# Fitting a minibinder to a DUF306 protein

This site poses a problem of mixed chemistry: its helices and strands present hydrophobic side chains among acidic and basic ones. A binder must cover the nonpolar patches without leaving buried polar groups unpartnered. The target is a DUF306 domain-containing protein from Marinomonas, possibly a single domain of it.

Target sequence: MKTLLIFSCLVFSALAQAKEMPSTELIQARLDASGLTKVGQWNDSQDGISQRIDGGTIVITKDGFAAAMELVETSDSELELSFLKANNVCVSGALESIDMAQHTTLRQSMRKSFNSSLTAYENRATTSAWGYQFKTELAKHNGSTLAICGLR

Starting binder, 71 residues: MSKKKKKSKKDKKKKKIAKKLKKLLEAYLDHGDSKALRELLKKIRIRIDRELSEKFTLDQLVYAWLNGSID

Folding the sequences together gives this model.
């Protein structure tokens, strides 16, 4: 009886451990295979790797995946298209990082969270699922609006 | 006295604006109303207050954002 209780407690403790992001190497391989990033275009730094993509940059570190996407504000339609592109890079990049690109319900939840940054306090939104945290923010940098997102 | 009246009118105007923005977001999310998204994006461009440091390149900024060095 006591031995069974001790074993059950140890199993519960192991199952309660928070999920860690996949390795930088695995996330890189998944993003490359998805076509969001290109093999051979990664830049190394002491904190991780990064790649310039069309309309922004993607970063992978030990802590996770992130992207910053530039909104194109020259016309109403270009602003809308760049915002939709930012949503797609952010949501698809996060899902590919954890091998959940086919999870339609999670994709819709992350898309809605990203869109809610348009009206949320300080233009920041967070949603949590599967032991991961997806964060988004809209902010200004060098006179332009950035859509910043990450999964950790 | 008149400060209180101005404050109350200002608060009511803020609530009306917030309701309008929420309705635009709902129109886009629930019904796919592209015009609502465009209108929302125009308003958010002039309402975003947070300015990120110009010292960082884009990738440096994203590194700092992800690791929590900037809030």
């Amino acid at each position: 009886m006591k031995t069974l209780l001790i074993f059950s407690c140890l199993v519960f403790s192991a199952l309660a451990q928070a999920k860690e992001m996949p390795s930088t190497e695995l996330i890189q391989a998944r993003l490359d295979a998805s076509g969001l990033t290109k093999v051979g275009q990664w830049n190394d730094s002491q904190d991780g790797i990064s790649q310039r993509i069309d309309g922004g940059t993607i970063v992978i570190t030990k802590d996770g995946f992130a992207a910053a996407m530039e909104l194109v504000e020259t016309s109403d339609s270009e602003l809308e298209l760049s915002f939709l592109k930012a949503n797609n890079v952010c949501v698809s990049g996060a899902l590919e990082s954890i091998d959940m690109a086919q999870h339609t319900t999670l994709r819709q939840s992350m898309r809605k969270s990203f869109n809610s940054s348009l009206t949320a306090y300080e233009n920041r939104a967070t949603t949590s699922a599967w032991g991961y945290q997806f964060k988004t923010e809209l902010a200004k940098h060098n006179g332009s609006t950035l859509a910043i997102c990450g999964l950790r | 006295m008149s400060k209180k009246k101005k404050k109350s009118k200002k608060d009511k105007k803020k609530k009306k604006i917030a309701k309008k923005l929420k309705k635009l977001l709902e129109a886009y999310l629930d019904h796919g109303d592209s015009k609502a998204l465009r209108e929302l994006l125009k308003k958010i461009r002039i309402r975003i207050d947070r300015e990120l440091s110009e010292k960082f390149t884009l990738d440096q900024l994203v590194y700092a954002w992800l690791n929590g060095s900037i809030d």

All structures and outcomes here are model predictions, plausible but untested by experiment. Each candidate is made from, and compared with, the best design so far. Residues belong to the binder unless labelled as the target's.

## 1. Position 45

Swapping R to Y at position 45, in helix 2, is expected to enhance affinity. The salt bridge to target E73 goes, but the ring lies against target K140, G143 and S144, and the backbone hydrogen bond to target K140 survives. The new packing apparently outweighs the charge pair. Y45 is carried forward.

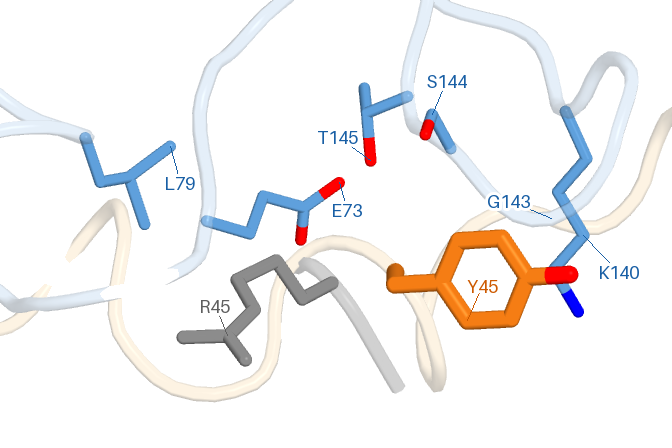
R to Y at position 45 near target E73, K140, G143 and S144, with the old side chain gray, the new one orange and target residues blue. Dashes in these pictures mark polar contacts in a single prediction; the text follows the consensus of the predictions, so the two can differ.

## 2. Positions 25, 29 and 45

With L to Y at positions 25 and 29 and Y to E at position 45, the modelled interface deteriorates sharply. Both helix 1 tyrosines still reach target N115, but E45 only grazes the target, and R38 loses its salt bridge to target E80. Lost packing at 45 may contribute, though no swap is isolated.

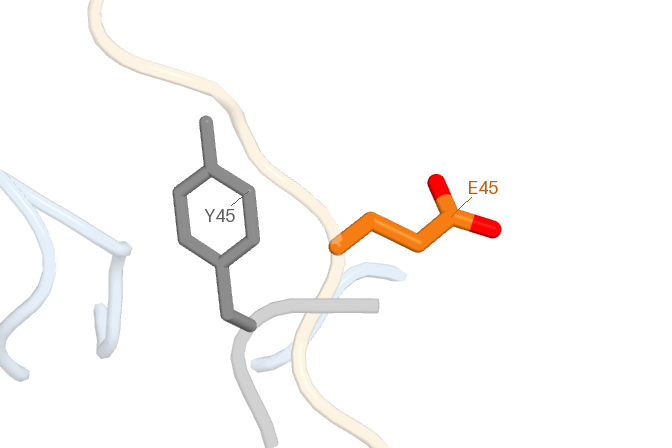
Y to E at position 45, with the old binder overlaid on the new pose and no target residue near enough to draw.

## 3. Position 50

R to V at position 50, in the loop after helix 2, gives a poorer predicted binder. Valine keeps the backbone pairing with target K140 but cannot replace the salt bridge to target E137, and the pose shifts. That bridge seems worth the arginine's proximity to positively charged target R124.

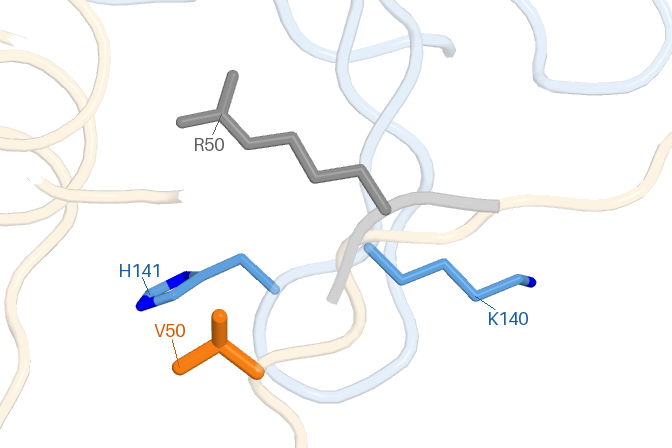
R to V at position 50 near target K140 and H141, with the old binder overlaid on the new pose.

## 4. Position 41

L to Q at position 41, in helix 2, is expected to reduce affinity greatly. Leucine nestles against target L79, E80 and F83; with glutamine, the model finds no reliable placement for the binder. A polar amide probably suits this largely hydrophobic patch poorly.

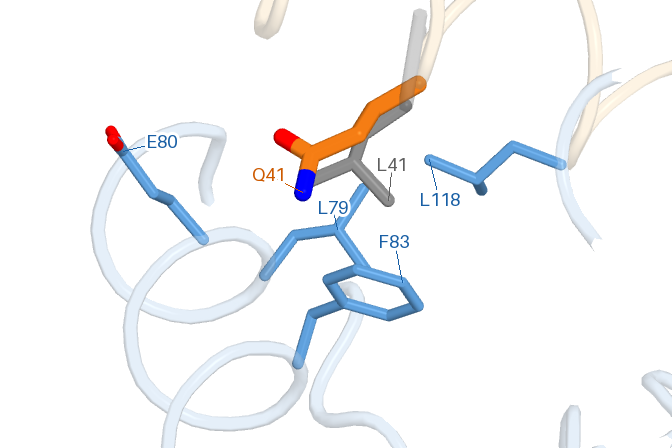
L to Q at position 41 beside target L79, E80, F83 and L118.

## 5. Positions 38, 44 and 48

Combining R to Q at position 38, I to W at position 44 and I to V at position 48 is far inferior by the score. Q38 reduces the salt bridge with target E80 to a hydrogen bond, while loop residue V48 keeps most of its packing. W44 reaches target L71, L118 and T145, but neighbouring Y45 loses hold of target K140, possibly through crowding.

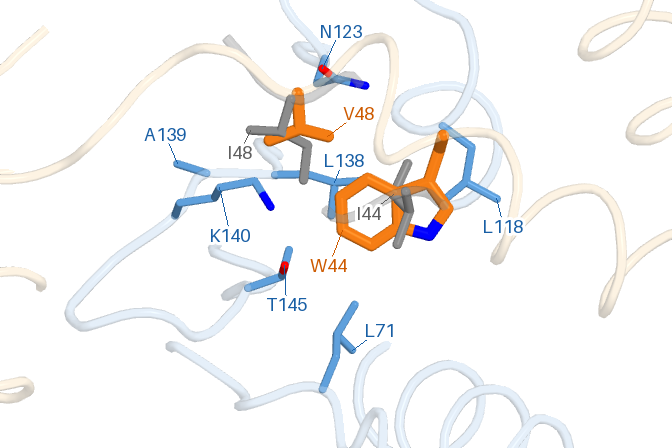
I to V at position 48 and I to W at position 44 among target L71, L118, L138 and K140.

## 6. Positions 25, 37 and 54

The modelled interface deteriorates badly with L to W at position 25, L to Y at position 37 and E to S at position 54. W25 leaves target N115, S116 and T119. In helix 2, Y37 keeps target F83 and L84 but loses target E80, and loop residue S54 scarcely meets target N142. The larger rings may fit poorly against the target's helices.

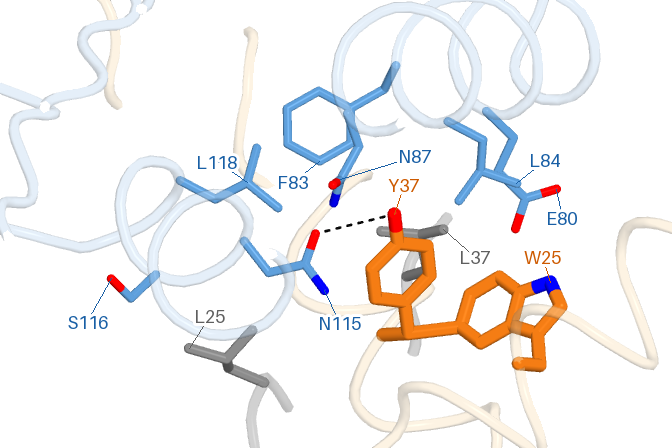
L to Y at position 37 and L to W at position 25 near target F83, L84 and N115.

## 7. Positions 37, 44 and 49

A much poorer predicted binder results from L to I at position 37, I to K at position 44 and D to N at position 49. I37 loses target L84, and N49 in the loop only brushes target N123. Whereas I44 touches target L138, K44 finds no stable partner, so a charge in this nonpolar spot is one plausible cause.

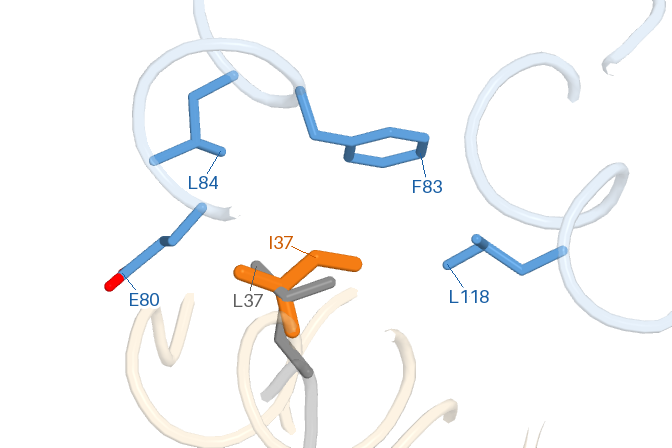
L to I at position 37 beside target E80, F83, L84 and L118.

## 8. Positions 25, 45 and 56

L to Q at position 25, Y to E at position 45 and F to S at position 56 are together expected to reduce affinity substantially. Q25 hydrogen-bonds to target N115 and T119, and loop residue S56 retains the backbone bond to target H141. E45 forms a salt bridge with target K140 but sits near acidic target E73. The new polar contacts apparently cannot repay the loss of hydrophobic side chains.

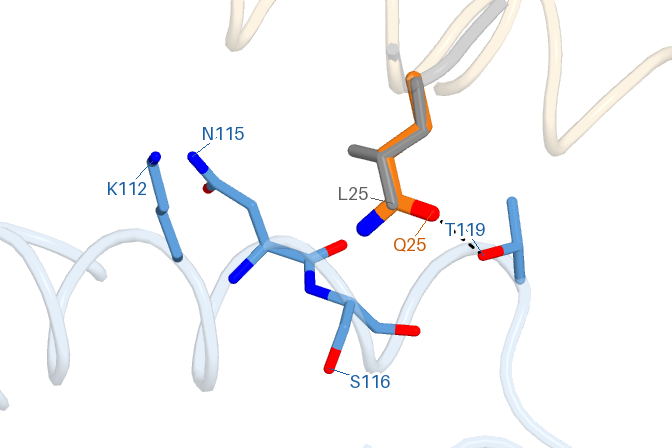
L to Q at position 25 near target N115, S116 and T119.

## 9. Positions 38, 51 and 61

The candidate with R to E at position 38, E to Q at position 51 and L to E at position 61 is far inferior by the score. Its pose is too uncertain to assign contacts. Previously, R38 pairs with target E80, loop residue E51 touches target K140, and L61 in helix 3 rests on target H141. Charge repulsion at 38 and a buried acid at 61 are both possible causes.

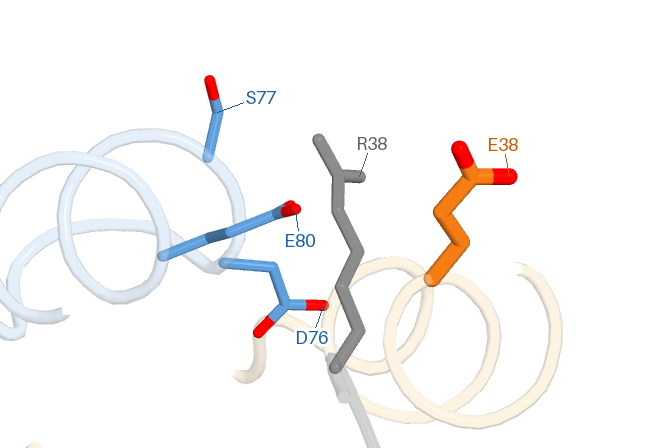
R to E at position 38 near target D76, S77 and E80, with the variant overlaid on the earlier pose.

## 10. Position 62

With V to W at position 62, in helix 3, the modelled interface deteriorates markedly. Valine fits against target V59, A66, A67 and A68, whereas tryptophan keeps only target A66. Distant Y45 also loses target K140, suggesting that the bulky ring unseats the binder from this close-fitting strand surface.

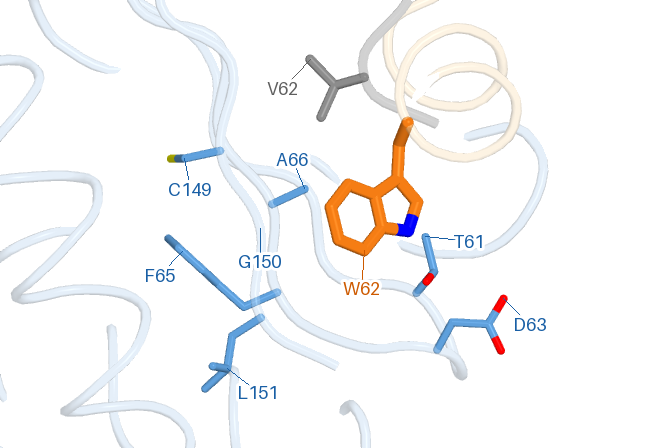
V to W at position 62 near target T61, F65 and A66.

## 11. Positions 51, 52 and 54

E to P at position 51, L to I at position 52 and E to P at position 54 make a far poorer predicted binder. P51 leaves target K140, P54 barely reaches target N142, and position 52 loses its backbone pairing with target K140. The prolines may bend the loop away from the target strand.

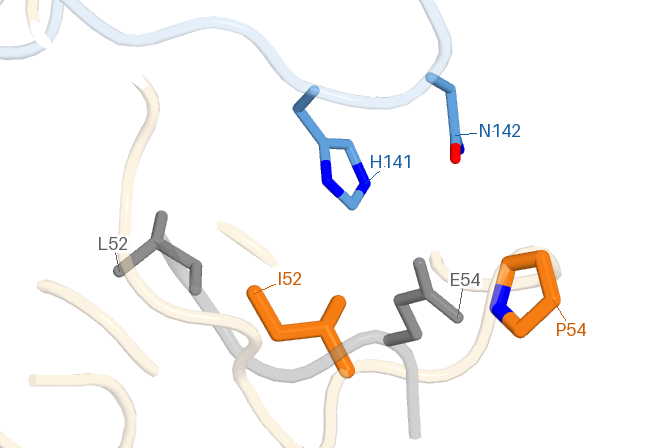
L to I at position 52 and E to P at position 54 near target H141 and N142, with the old binder overlaid on the new pose.

## 12. Positions 50, 63 and 65

A large reduction in affinity is expected from R to I at position 50, Y to K at position 63 and W to F at position 65. No dependable pose emerges. The swaps remove the side chains through which R50 and W65 bond to target E137, along with the helix 3 ring that covers target V59 and T61. Their separate costs are unknown.

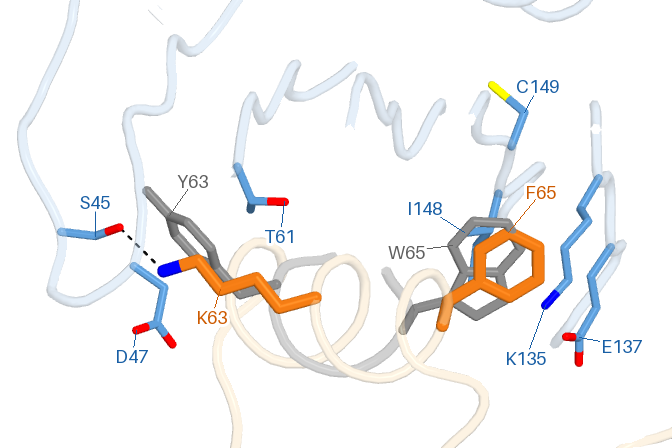
W to F at position 65 and Y to K at position 63 near target T61, E137 and I148.

## 13. Position 40

L to P at position 40 is far inferior by the score. Proline still touches target L118, but L25 and L29 lose target N115. Lacking a backbone NH, proline probably distorts helix 2 and displaces helix 1.

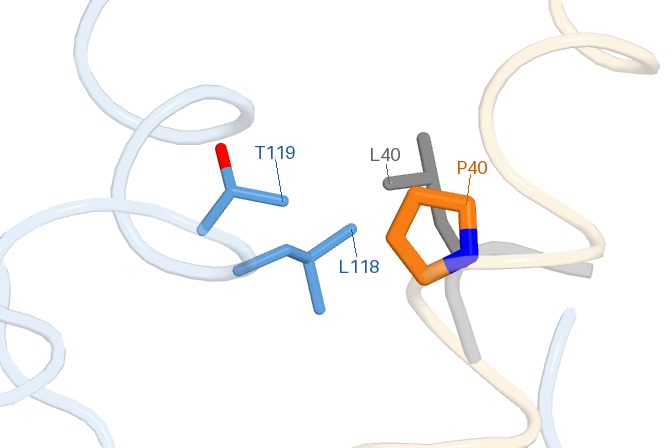
L to P at position 40 beside target L118 and T119.

## 14. Positions 38, 46 and 63

The modelled interface deteriorates with R to K at position 38, I to M at position 46 and Y to F at position 63. K38 preserves the salt bridge to target E80, and M46, in helix 2, loses only a marginal contact with target K140. F63 keeps its packing but forfeits hydrogen bonds to target S45, G48 and I49. These changes do not establish which swap is responsible.

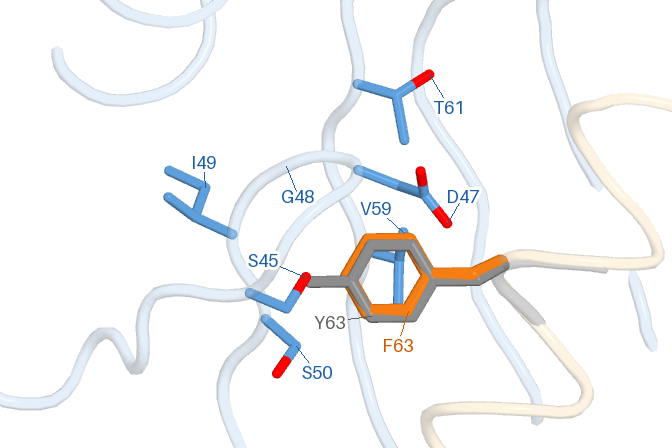
Y to F at position 63 among target S45, G48, I49, V59 and T61.

## 15. Positions 44, 45 and 52

I to V at position 44, Y to L at position 45 and L to I at position 52 yield a better predicted binder. V44 meets target L118 instead of target L138. L45 settles against target E73, L79 and T145, keeping its backbone bond to target K140, and I52 preserves the loop's contacts. Compact hydrophobic side chains may fit better here, though the credit cannot be divided. All three swaps are carried forward.

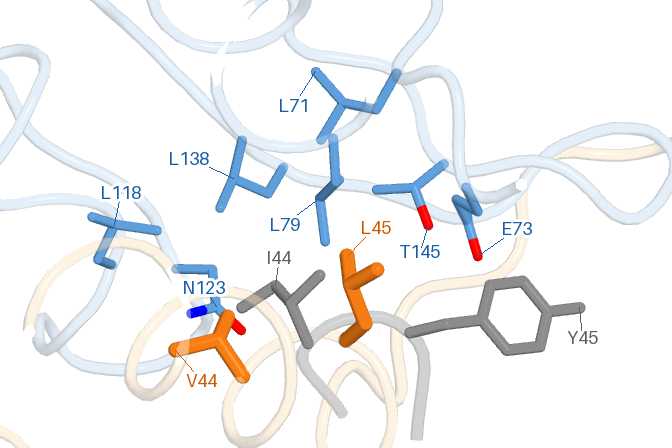
Y to L at position 45 and I to V at position 44 near target E73, L79, L118 and T145.

## 16. Position 41

On this new background, L to Q at position 41 is expected to reduce affinity severely. Glutamine keeps target L79 and E80 but loses target F83 and L118. As in candidate 4, the patch appears to need a nonpolar partner.

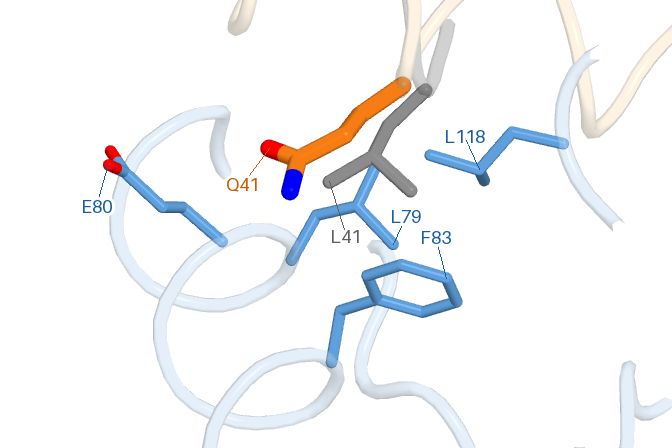
L to Q at position 41 near target L79, E80, F83 and L118.

## 17. Position 48

I to V at position 48 leaves predicted affinity about unchanged. Valine covers the same target L138, A139 and K140, so the extra carbon seems dispensable, and this swap alone is unlikely to explain candidate 5. I48 stays.

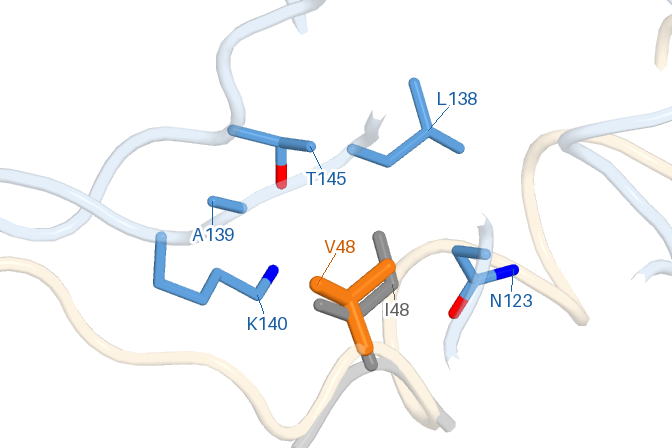
I to V at position 48 beside target L138, A139 and K140.

## 18. Position 63

Y to F at position 63 is roughly equivalent by the score. Both rings cover target D47, V59 and T61. On this background the tyrosine makes no hydrogen bonds, which may explain why its hydroxyl is expendable here. Y63 is retained.

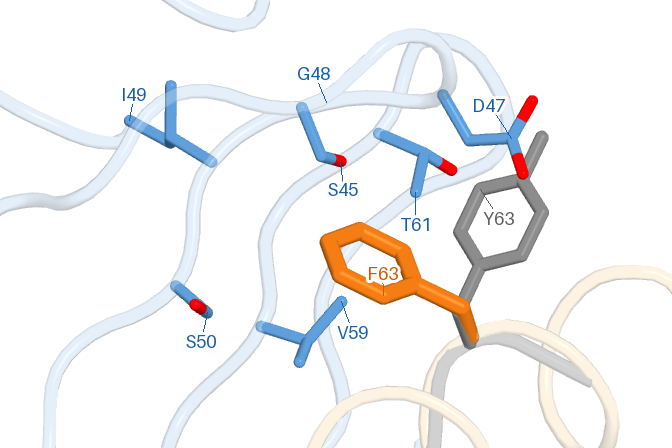
Y to F at position 63 near target D47, V59 and T61.

## 19. Position 66

The modelled interface holds about level with L to A at position 66, in helix 3. Packing against target T61, G64, F65, A66 and R152 disappears, while the backbone bond to target R152 remains. The lost contacts apparently contribute little, although the swap is not adopted.

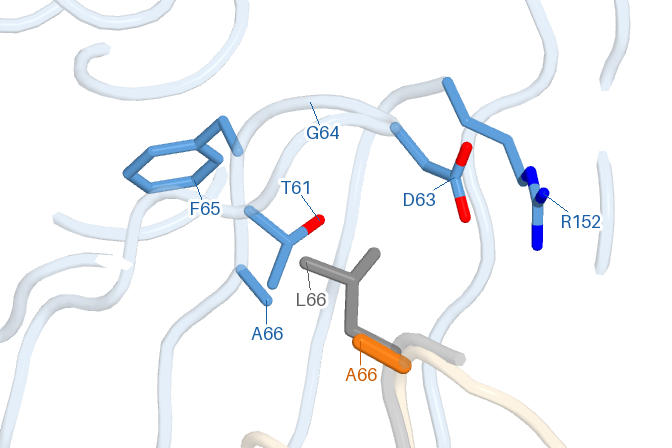
L to A at position 66 near target T61, G64, A66 and R152.

## What this target wants

Candidate 15 is the best overall, differing from the start by V44, L45 and I52. It is a far better predicted binder, with a confidently modelled interface.

Final sequence: MSKKKKKSKKDKKKKKIAKKLKKLLEAYLDHGDSKALRELLKKVLIRIDREISEKFTLDQLVYAWLNGSID

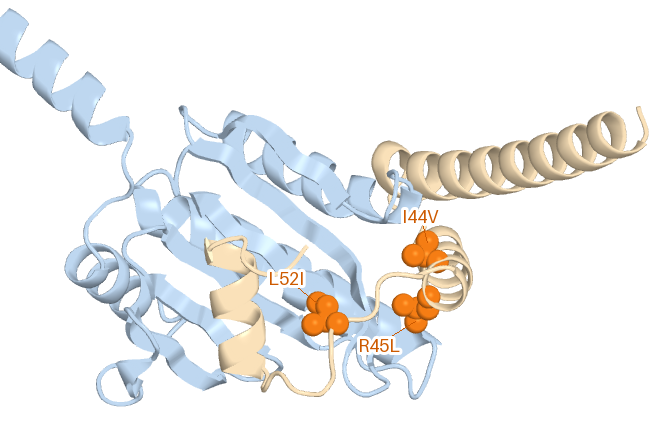
The final complex, with the target pale blue, the binder pale orange and side chains that differ from the start as orange spheres.

The predictions favor a hydrophobic face on helix 2, with L41 against target L79, F83 and L118, a compact nonpolar residue at 44, and leucine or tyrosine at 45. In the loop, they favor R50 paired with target E137 and backbone hydrogen bonds from positions 50 and 52 to target K140. Helix 3 fares best with small, nonpolar V62 and an aromatic ring at 63. L25, L37, R38 and W65 also line the interface and seem worth keeping, though they are changed only alongside other swaps. Positions 48 and 66 tolerate smaller side chains.

The predictions argue against glutamine at 41, tryptophan at 62 and proline within helix 2. Less directly, they disfavor charges at 44, acids at 38 or 45, and prolines in the loop that pairs with the target's strand.